Target, an HNH endonuclease of viral origin: MTPLELRTLNRYKLHPKDKRMCSSCGVIFKGISDNFHIKKKTKSGISWNVNCKNCANKINRVRTAKNRKNPKLFIKSKLTSYKYRAQECGVPFDLDSDYLIELFESQGGFCFYTGDEISFENISDCGTTPHHLTPSVDRVDPKLGYTKGNVVWCAYYVNRMKNDFNLDCFIKTCKLIGRRFKDE

Starting minibinder: SLNITPEGFNVTSAIYQIGYRAPGEIDGEAIDAIRKRVVKEQRKLAKTPEERKALVRRANELAPSYFEEIMNAPPPEAEEILLKIIREAKQ

Predicted structure:
Amino acid sequence: MTPLELRTLNRYKLHPKDKRMCSSCGVIFKGISDNFHIKKKTKSGISWNVNCKNCANKINRVRTAKNRKNPKLFIKSKLTSYKYRAQECGVPFDLDSDYLIELFESQGGFCFYTGDEISFENISDCGTTPHHLTPSVDRVDPKLGYTKGNVVWCAYYVNRMKNDFNLDCFIKTCKLIGRRFKDE
Amino acid sequence: SLNITPEGFNVTSAIYQIGYRAPGEIDGEAIDAIRKRVVKEQRKLAKTPEERKALVRRANELAPSYFEEIMNAPPPEAEEILLKIIREAKQ
């Protein structure tokens, strides 16, 4: 607990034995700051979430998982990540949501490299390994950045396998592996 | 930079191959212009996501048989062949 949080607690006489009932589970908690998230800070004090941290986190996990499966919201989130990565790597970025949606449509929802069907329904819960057929954007030439005409939709597992290898090296490696093992 | 085979040739790789050869346009403008015209045709022929997927699947099945024709045609003609593939996929 920060000194500011402690002073705020003392201002409202929020001692460890102070009680607040969770609107969701009905449990009465002692120690409001330990069991509830801050909803809003004002000049007059702190407004606390009506749900305990456990219930609030559970509700948020369900909402976040649902939002991740929405194609438009998924793409918007990924664009933020790609823009940040482009800045870190010093490569160009000119993508937007409409472009990526239109690109997915033009590909029919099939991976550029393997032809596997990819679907936004395959998006996993936060903190888990993505499903191998989750849609992923790949830069055909990494040096040209996240730019229109340089990106394709592909399966997550392909993007992970290719990583920072050039395309020719990646293809050669896949051929060597394929020659050694039979598909059954 | 794509080393696509005839067997791997599909609607998307066709767009890239035609776009790279279009005169006066580099850095994706030609590719984007061709893709927009392809999407316009796809939307005309397929009204639902399920219809769009079926259309593209069939177009991708047809595309290999047009590989040599597209690769040997000038870009405007190659694009017309690609649009023909998409229309045939609807049938």
């Amino acid at each position: 607990m920060t000194p500011l949080e402690l002073r705020t607690l003392n201002r409202y006489k929020l001692h460890p034995k102070d009680k607040r009932m969770c609107s969701s589970c009905g449990v009465i908690f002692k120690g409001i700051s330990d069991n509830f998230h801050i909803k809003k800070k004002t000049k007059s004090g702190i407004s606390w979430n009506v749900n305990c941290k456990n219930c609030a986190n559970k509700i948020n996990r369900v909402r976040t998982a649902k939002n991740r499966k929405n194609p438009k919201l998924f793409i918007k989130s990924k664009l933020t990540s790609y823009k940040y990565r482009a800045q870190e790597c010093g490569v160009p970025f000119d993508l937007d949501s409409d472009y990526l949606i239109e690109l997915f449509e033009s590909q029919g929802g099939f991976c550029f490299y393997t032809g596997d069907e990819i679907s936004f329904e395959n998006i996993s819960d936060c903190g888990t390994t993505p499903h191998h057929l989750t849609p992923s954007v790949d830069r055909v030439d990494p040096k040209l950045g996240y730019t229109k005409g340089n990106v394709v939709w592909c399966a997550y597992y392909v993007n992970r396998m290719k990583n920072d290898f050039n395309l020719d090296c990646f293809i050669k490696t896949c051929k060597l592996i394929g020659r050694r093992f039979k598909d059954e | 930079s794509l080393n696509i085979t005839p067997e791997g040739f599909n609607v998307t790789s066709a767009i890239y191959q035609i776009g790279y050869r279009a005169p006066g346009e580099i850095d994706g403008e030609a590719i984007d212009a061709i893709r927009k015209r392809v999407v316009k045709e796809q939307r005309k022929l397929a009204k639902t996501p399920e219809e769009r997927k079926a259309l593209v699947r069939r177009a991708n099945e047809l595309a290999p048989s047009y590989f040599e024709e597209i690769m040997n045609a000038p870009p405007p003609e190659a694009e017309e062949i690609l649009l023909k593939i998409i229309r045939e996929a609807k049938q």

Three binder helices face a target surface comprising a helical stretch from Y99 to Q107, nearby loops bearing F110, F112, E117 and G149, and a short strand. Below, residues numbered up to 91 are the binder's, and higher numbers are the target's. All structures and outcomes are computed predictions, untested by experiment. Each step is compared with the parent sequence, the best design so far.

## Step 1: K36H

K36, in helix 2, forms a salt bridge with target E102. Does K36H preserve binding?

Prediction: Yes, essentially. H36 hydrogen-bonds to E102, which may compensate for the lost bridge. The parent sequence stays.

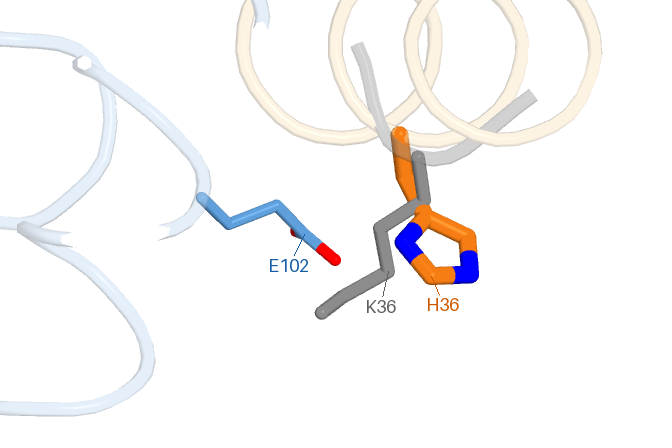
K36H beside target E102, with the old side chain gray, the new one orange and the target blue. The close-ups each come from a single predicted structure, whose polar contacts are dashed; the discussion ignores those that don't recur across predictions.

## Step 2: Q42L

Q42, in helix 2, rests on target S106 and hydrogen-bonds to its backbone. Would Q42L hold the target more firmly?

Prediction: No, about as firmly as before. Leucine only grazes E105 and S106, so the hydrogen bond seems dispensable. The substitution is dropped.

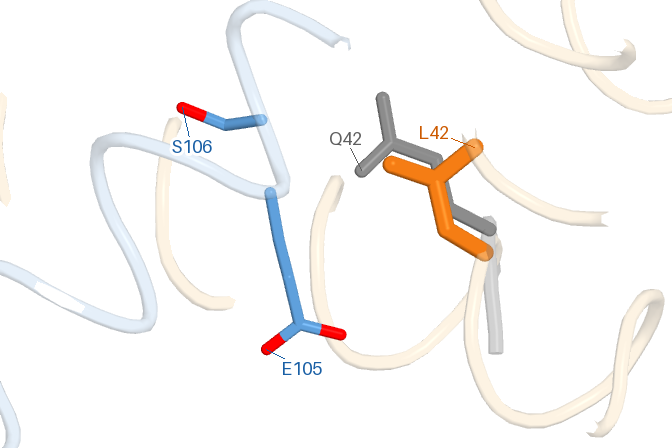
Q42L near target E105 and S106.

## Step 3: S1V+R43G

S1, in a loop, has no lasting target contact, while R43 in helix 2 pairs with target E105. Is S1V+R43G a gain, a loss or neutral for binding?

Prediction: Neutral. Neither new residue engages the target, and R35 loses its bridge to E102. R52 also pairs with E105, perhaps making R43 redundant. Neither substitution is kept.

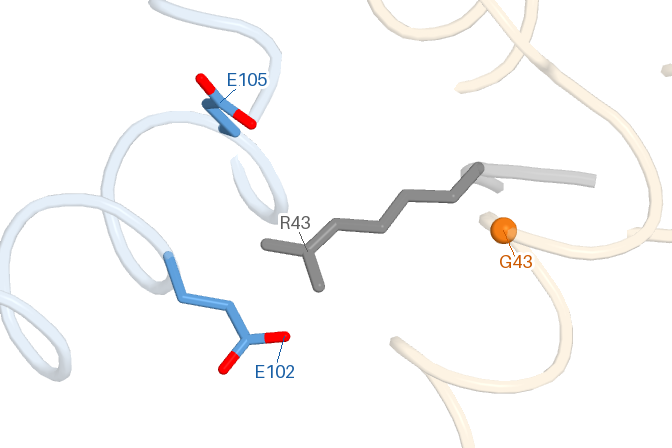
R43G with target E102 and E105.

## Step 4: K36R+R57D

K36 pairs with target E102; R57, in helix 3, lies against F110 and pairs with E117. Does K36R+R57D weaken or strengthen the grip?

Prediction: It weakens it. Both salt bridges vanish, although D57 still touches F110. Placing an acid near E117 may be costly, but the two substitutions cannot be separated. Both are discarded.

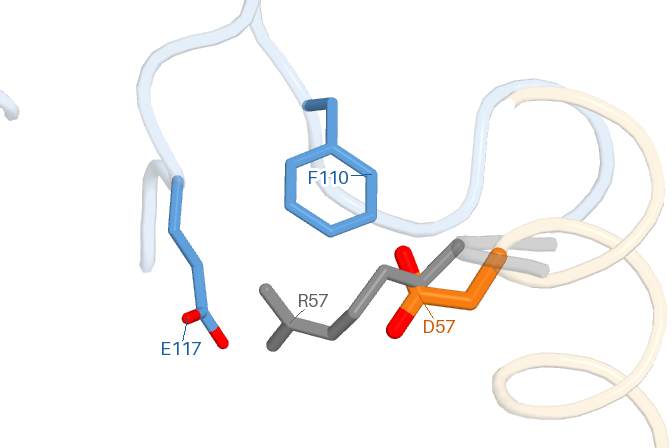
R57D with target F110 and E117.

## Step 5: Q42T

The parent sequence still has Q42 bonded to the backbone of target S106. Is Q42T favourable for binding?

Prediction: Neither favourable nor harmful. The shorter threonine makes no lasting target contact, again suggesting that glutamine contributes little. Q42 remains.

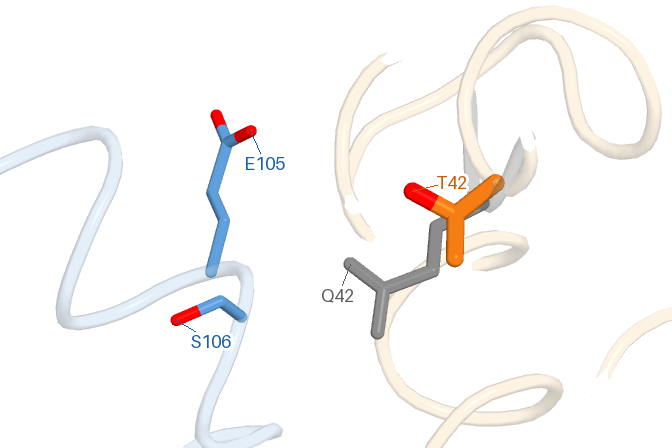
Q42T near target E105 and S106.

## Step 6: I26T+Q42M

I26 sits in a loop without steady target contact, and Q42 meets target S106. With I26T+Q42M, does the binder hold on any differently?

Prediction: Yes, it holds on better. T26 makes no steady contact, while M42 packs against S106. R35 trades its E102 bridge for a hydrogen bond to Y99. Flexible methionine may fit where leucine and threonine do not, but neither substitution is tested alone. This becomes the parent sequence.

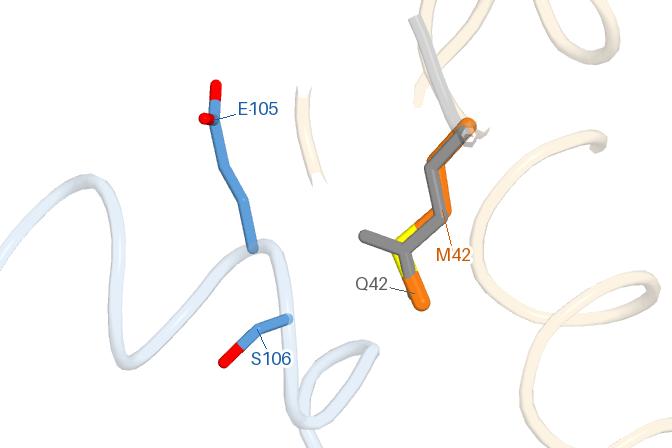
Q42M near target E105 and S106.

## Step 7: T26I+I31V

T26 has no steady target partner, and I31 in helix 2 lies against target G149. Is binding preserved in T26I+I31V?

Prediction: No, it is reduced. V31 still touches G149 and I26 remains unengaged, so the contacts leave this unexplained. Either substitution could be responsible, and neither is kept.

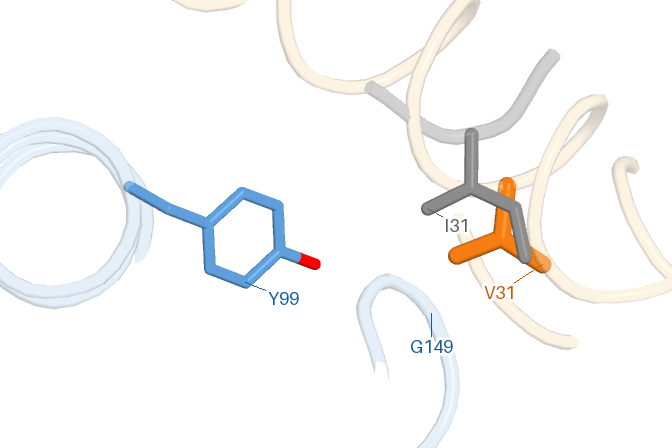
I31V with target Y99 and G149.

## Step 8: I31V+K36F

I31 covers target G149, and K36 pairs with E102. Would I31V+K36F give a firmer hold?

Prediction: No, a much weaker one. V31 keeps its contact, but F36 only brushes E102, and R35 loses its bond to Y99. An aromatic ring is probably a poor partner for glutamate, though I31V appears in both this loss and the previous one. The parent sequence stays.

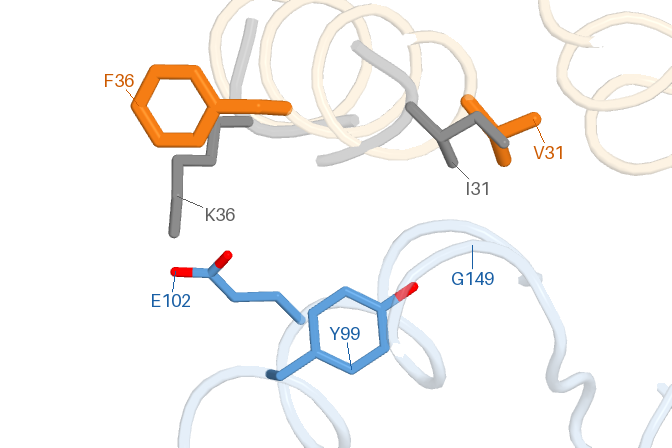
I31V+K36F with target Y99, E102 and G149.

## Step 9: I15L+V56A

I15, in helix 1, skims target S106, while V56 in helix 3 rests on G108. Is I15L+V56A a gain, a loss or neutral?

Prediction: A large loss. The variant cannot be placed reliably on the target, so its contacts are unknown. Alanine may leave a gap over G108, or leucine may disturb helix packing. Both are discarded.

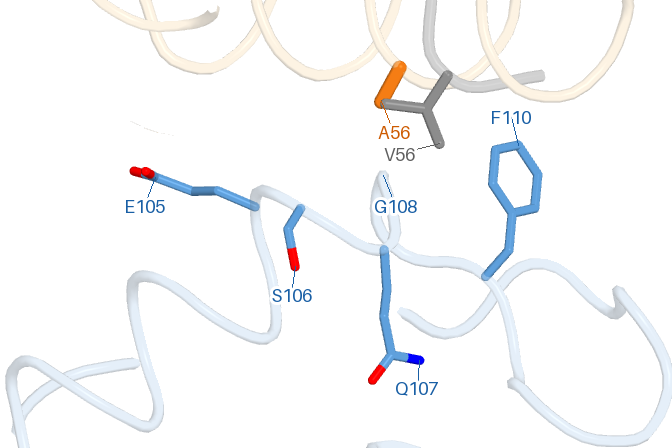
V56A with target E105, S106, Q107, G108 and F110.

## Step 10: R35K+R52E

R35, in helix 2, hydrogen-bonds to target Y99 and touches L103 and S106. R52, in helix 3, lies against E105. Does R35K+R52E strengthen or weaken the grip?

Prediction: It weakens it greatly, leaving no dependable binding arrangement. Repulsion between E52 and target E105 is plausible, but R35K may contribute. Neither is carried forward.

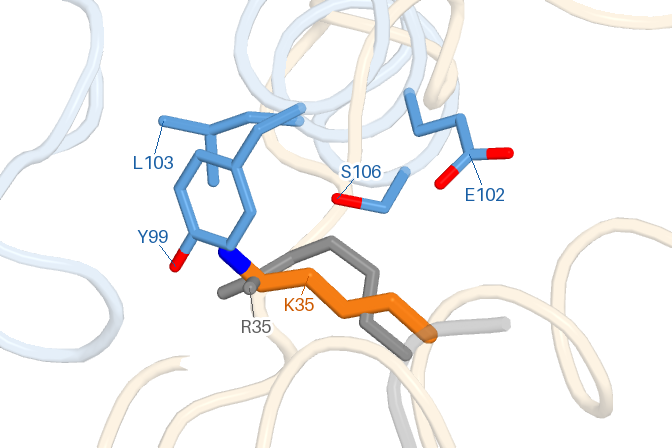
R35K with target Y99, E102, L103 and S106, the variant overlaid on the parent sequence's pose.

## Step 11: R35I

R35 still spans target Y99, L103 and S106. Is R35I a favourable change?

Prediction: Yes, highly favourable. I35 packs against Y99, E102 and L103, and binder D32 gains a salt bridge with K148. The tyrosine ring and leucine offer a greasy patch that probably suits a compact hydrocarbon better than a long, charged side chain. This becomes the parent sequence.

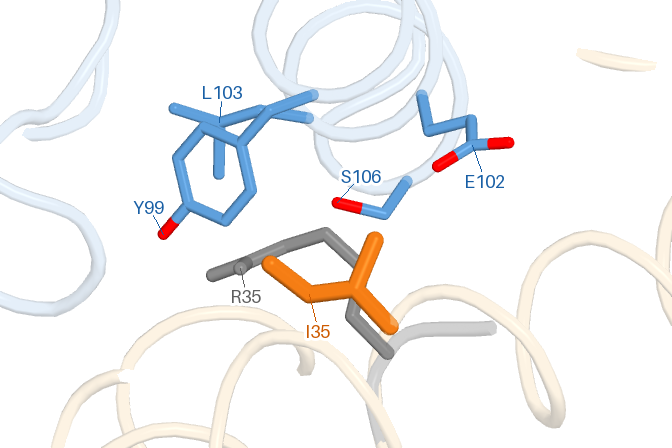
R35I with target Y99, E102, L103 and S106.

## Step 12: P49K

P49, in helix 3, has no lasting target contact. Does P49K alter the binder's hold?

Prediction: Not really. K49 merely grazes target S119, apparently too peripheral to matter. P49 stays.

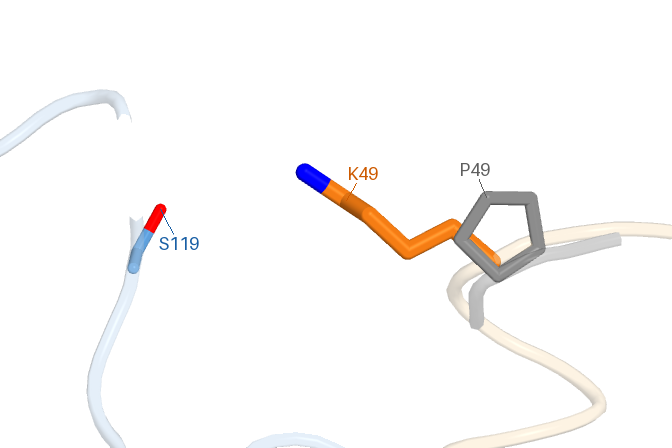
P49K near target S119.

## Step 13: D32N+V39A

In helix 2, D32 touches target Y99 and pairs with K148, but lies near the like-charged E102. V39 packs against E102, E105 and S106. Does D32N+V39A preserve binding?

Prediction: No, it is greatly reduced. N32 touches Y99 and K148 without the salt bridge, and A39 scarcely reaches E102. Lost packing against the target helix is a likely cause, though either substitution could matter. Both are dropped.

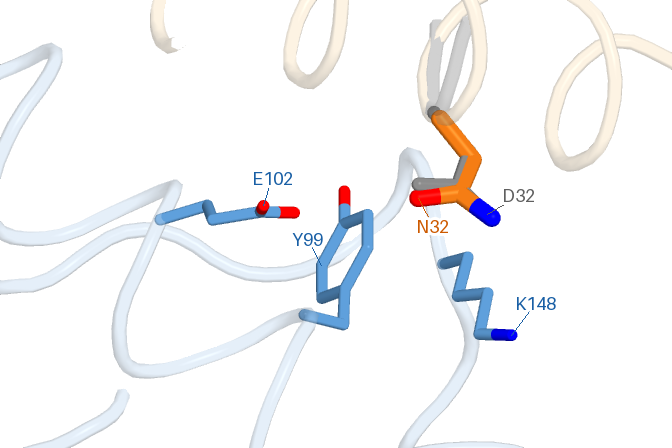
D32N with target Y99, E102 and K148.

## Step 14: D32A

D32 again sits among target Y99, K148 and E102. Would D32A alone hold more firmly?

Prediction: No, about as firmly. A32 retains only the Y99 contact; losing attraction to K148 may be offset by relieving repulsion from E102. This points toward V39A in the previous loss, although asparagine is never tested alone. D32 stays.

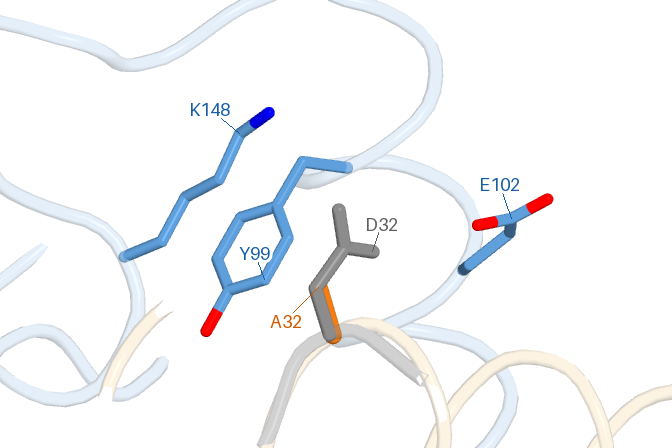
D32A with target Y99, E102 and K148.

## Step 15: V11I

V11, in helix 1, lightly brushes target S106. Is V11I a gain, a loss or neutral?

Prediction: Neutral. Isoleucine makes the same faint contact, so its extra carbon seems to add nothing. V11 is retained.

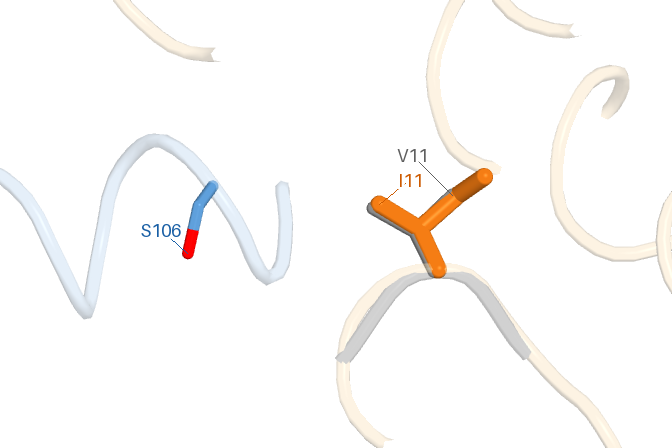
V11I near target S106.

## Step 16: T12I

T12, in helix 1, sits against target Q107 and F112. Does T12I weaken or strengthen the grip?

Prediction: Neither. I12 keeps both contacts, suggesting that this spot accepts a branched side chain with or without a hydroxyl. The parent sequence stays.

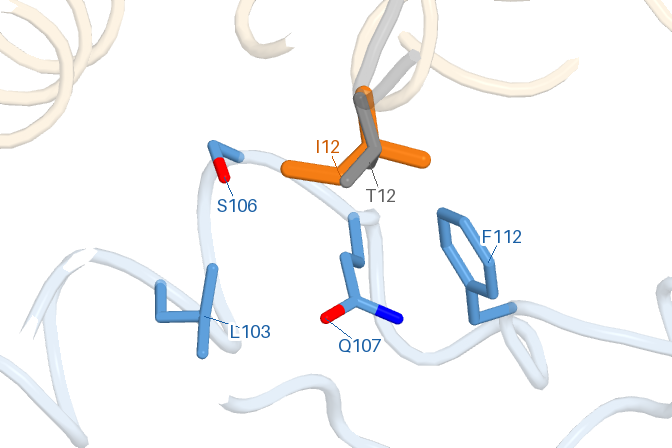
T12I with target L103, S106, Q107 and F112.

## What the predictions favor

The best design carries I26T+R35I+Q42M and is predicted to bind far better than the start.

Final sequence: SLNITPEGFNVTSAIYQIGYRAPGETDGEAIDAIIKRVVKEMRKLAKTPEERKALVRRANELAPSYFEEIMNAPPPEAEEILLKIIREAKQ

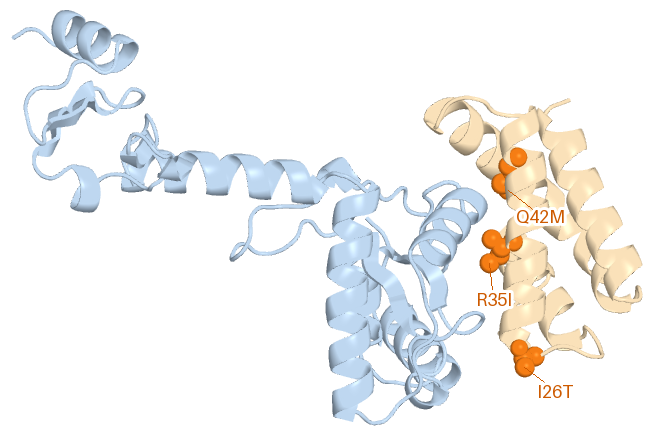
The final complex, with the target pale blue, the binder pale orange and the changed side chains as orange spheres.

The predictions favor nonpolar packing along the target helix. The clearest case is isoleucine at binder position 35, against target Y99 and L103. Valine at 39 also appears important. M42 with T26 is favored as a pair, while I31 over G149 and V56 over G108 are worth retaining, though their evidence comes from paired substitutions.

Around this core, the modelled interface places lysine at 36 by target E102 (histidine also serves), R52 by E105, and K53 and R57 near E117 and F110. Y16 packs on G149 and V152 and bonds to the V151 backbone, but is never varied. Positions 11, 12, 32, 43 and 49 tolerate some change.

The predictions argue against acids at 52 or 57, phenylalanine at 36, and smaller side chains at 31, 39 or 56, with the caution that each is tested only alongside another substitution.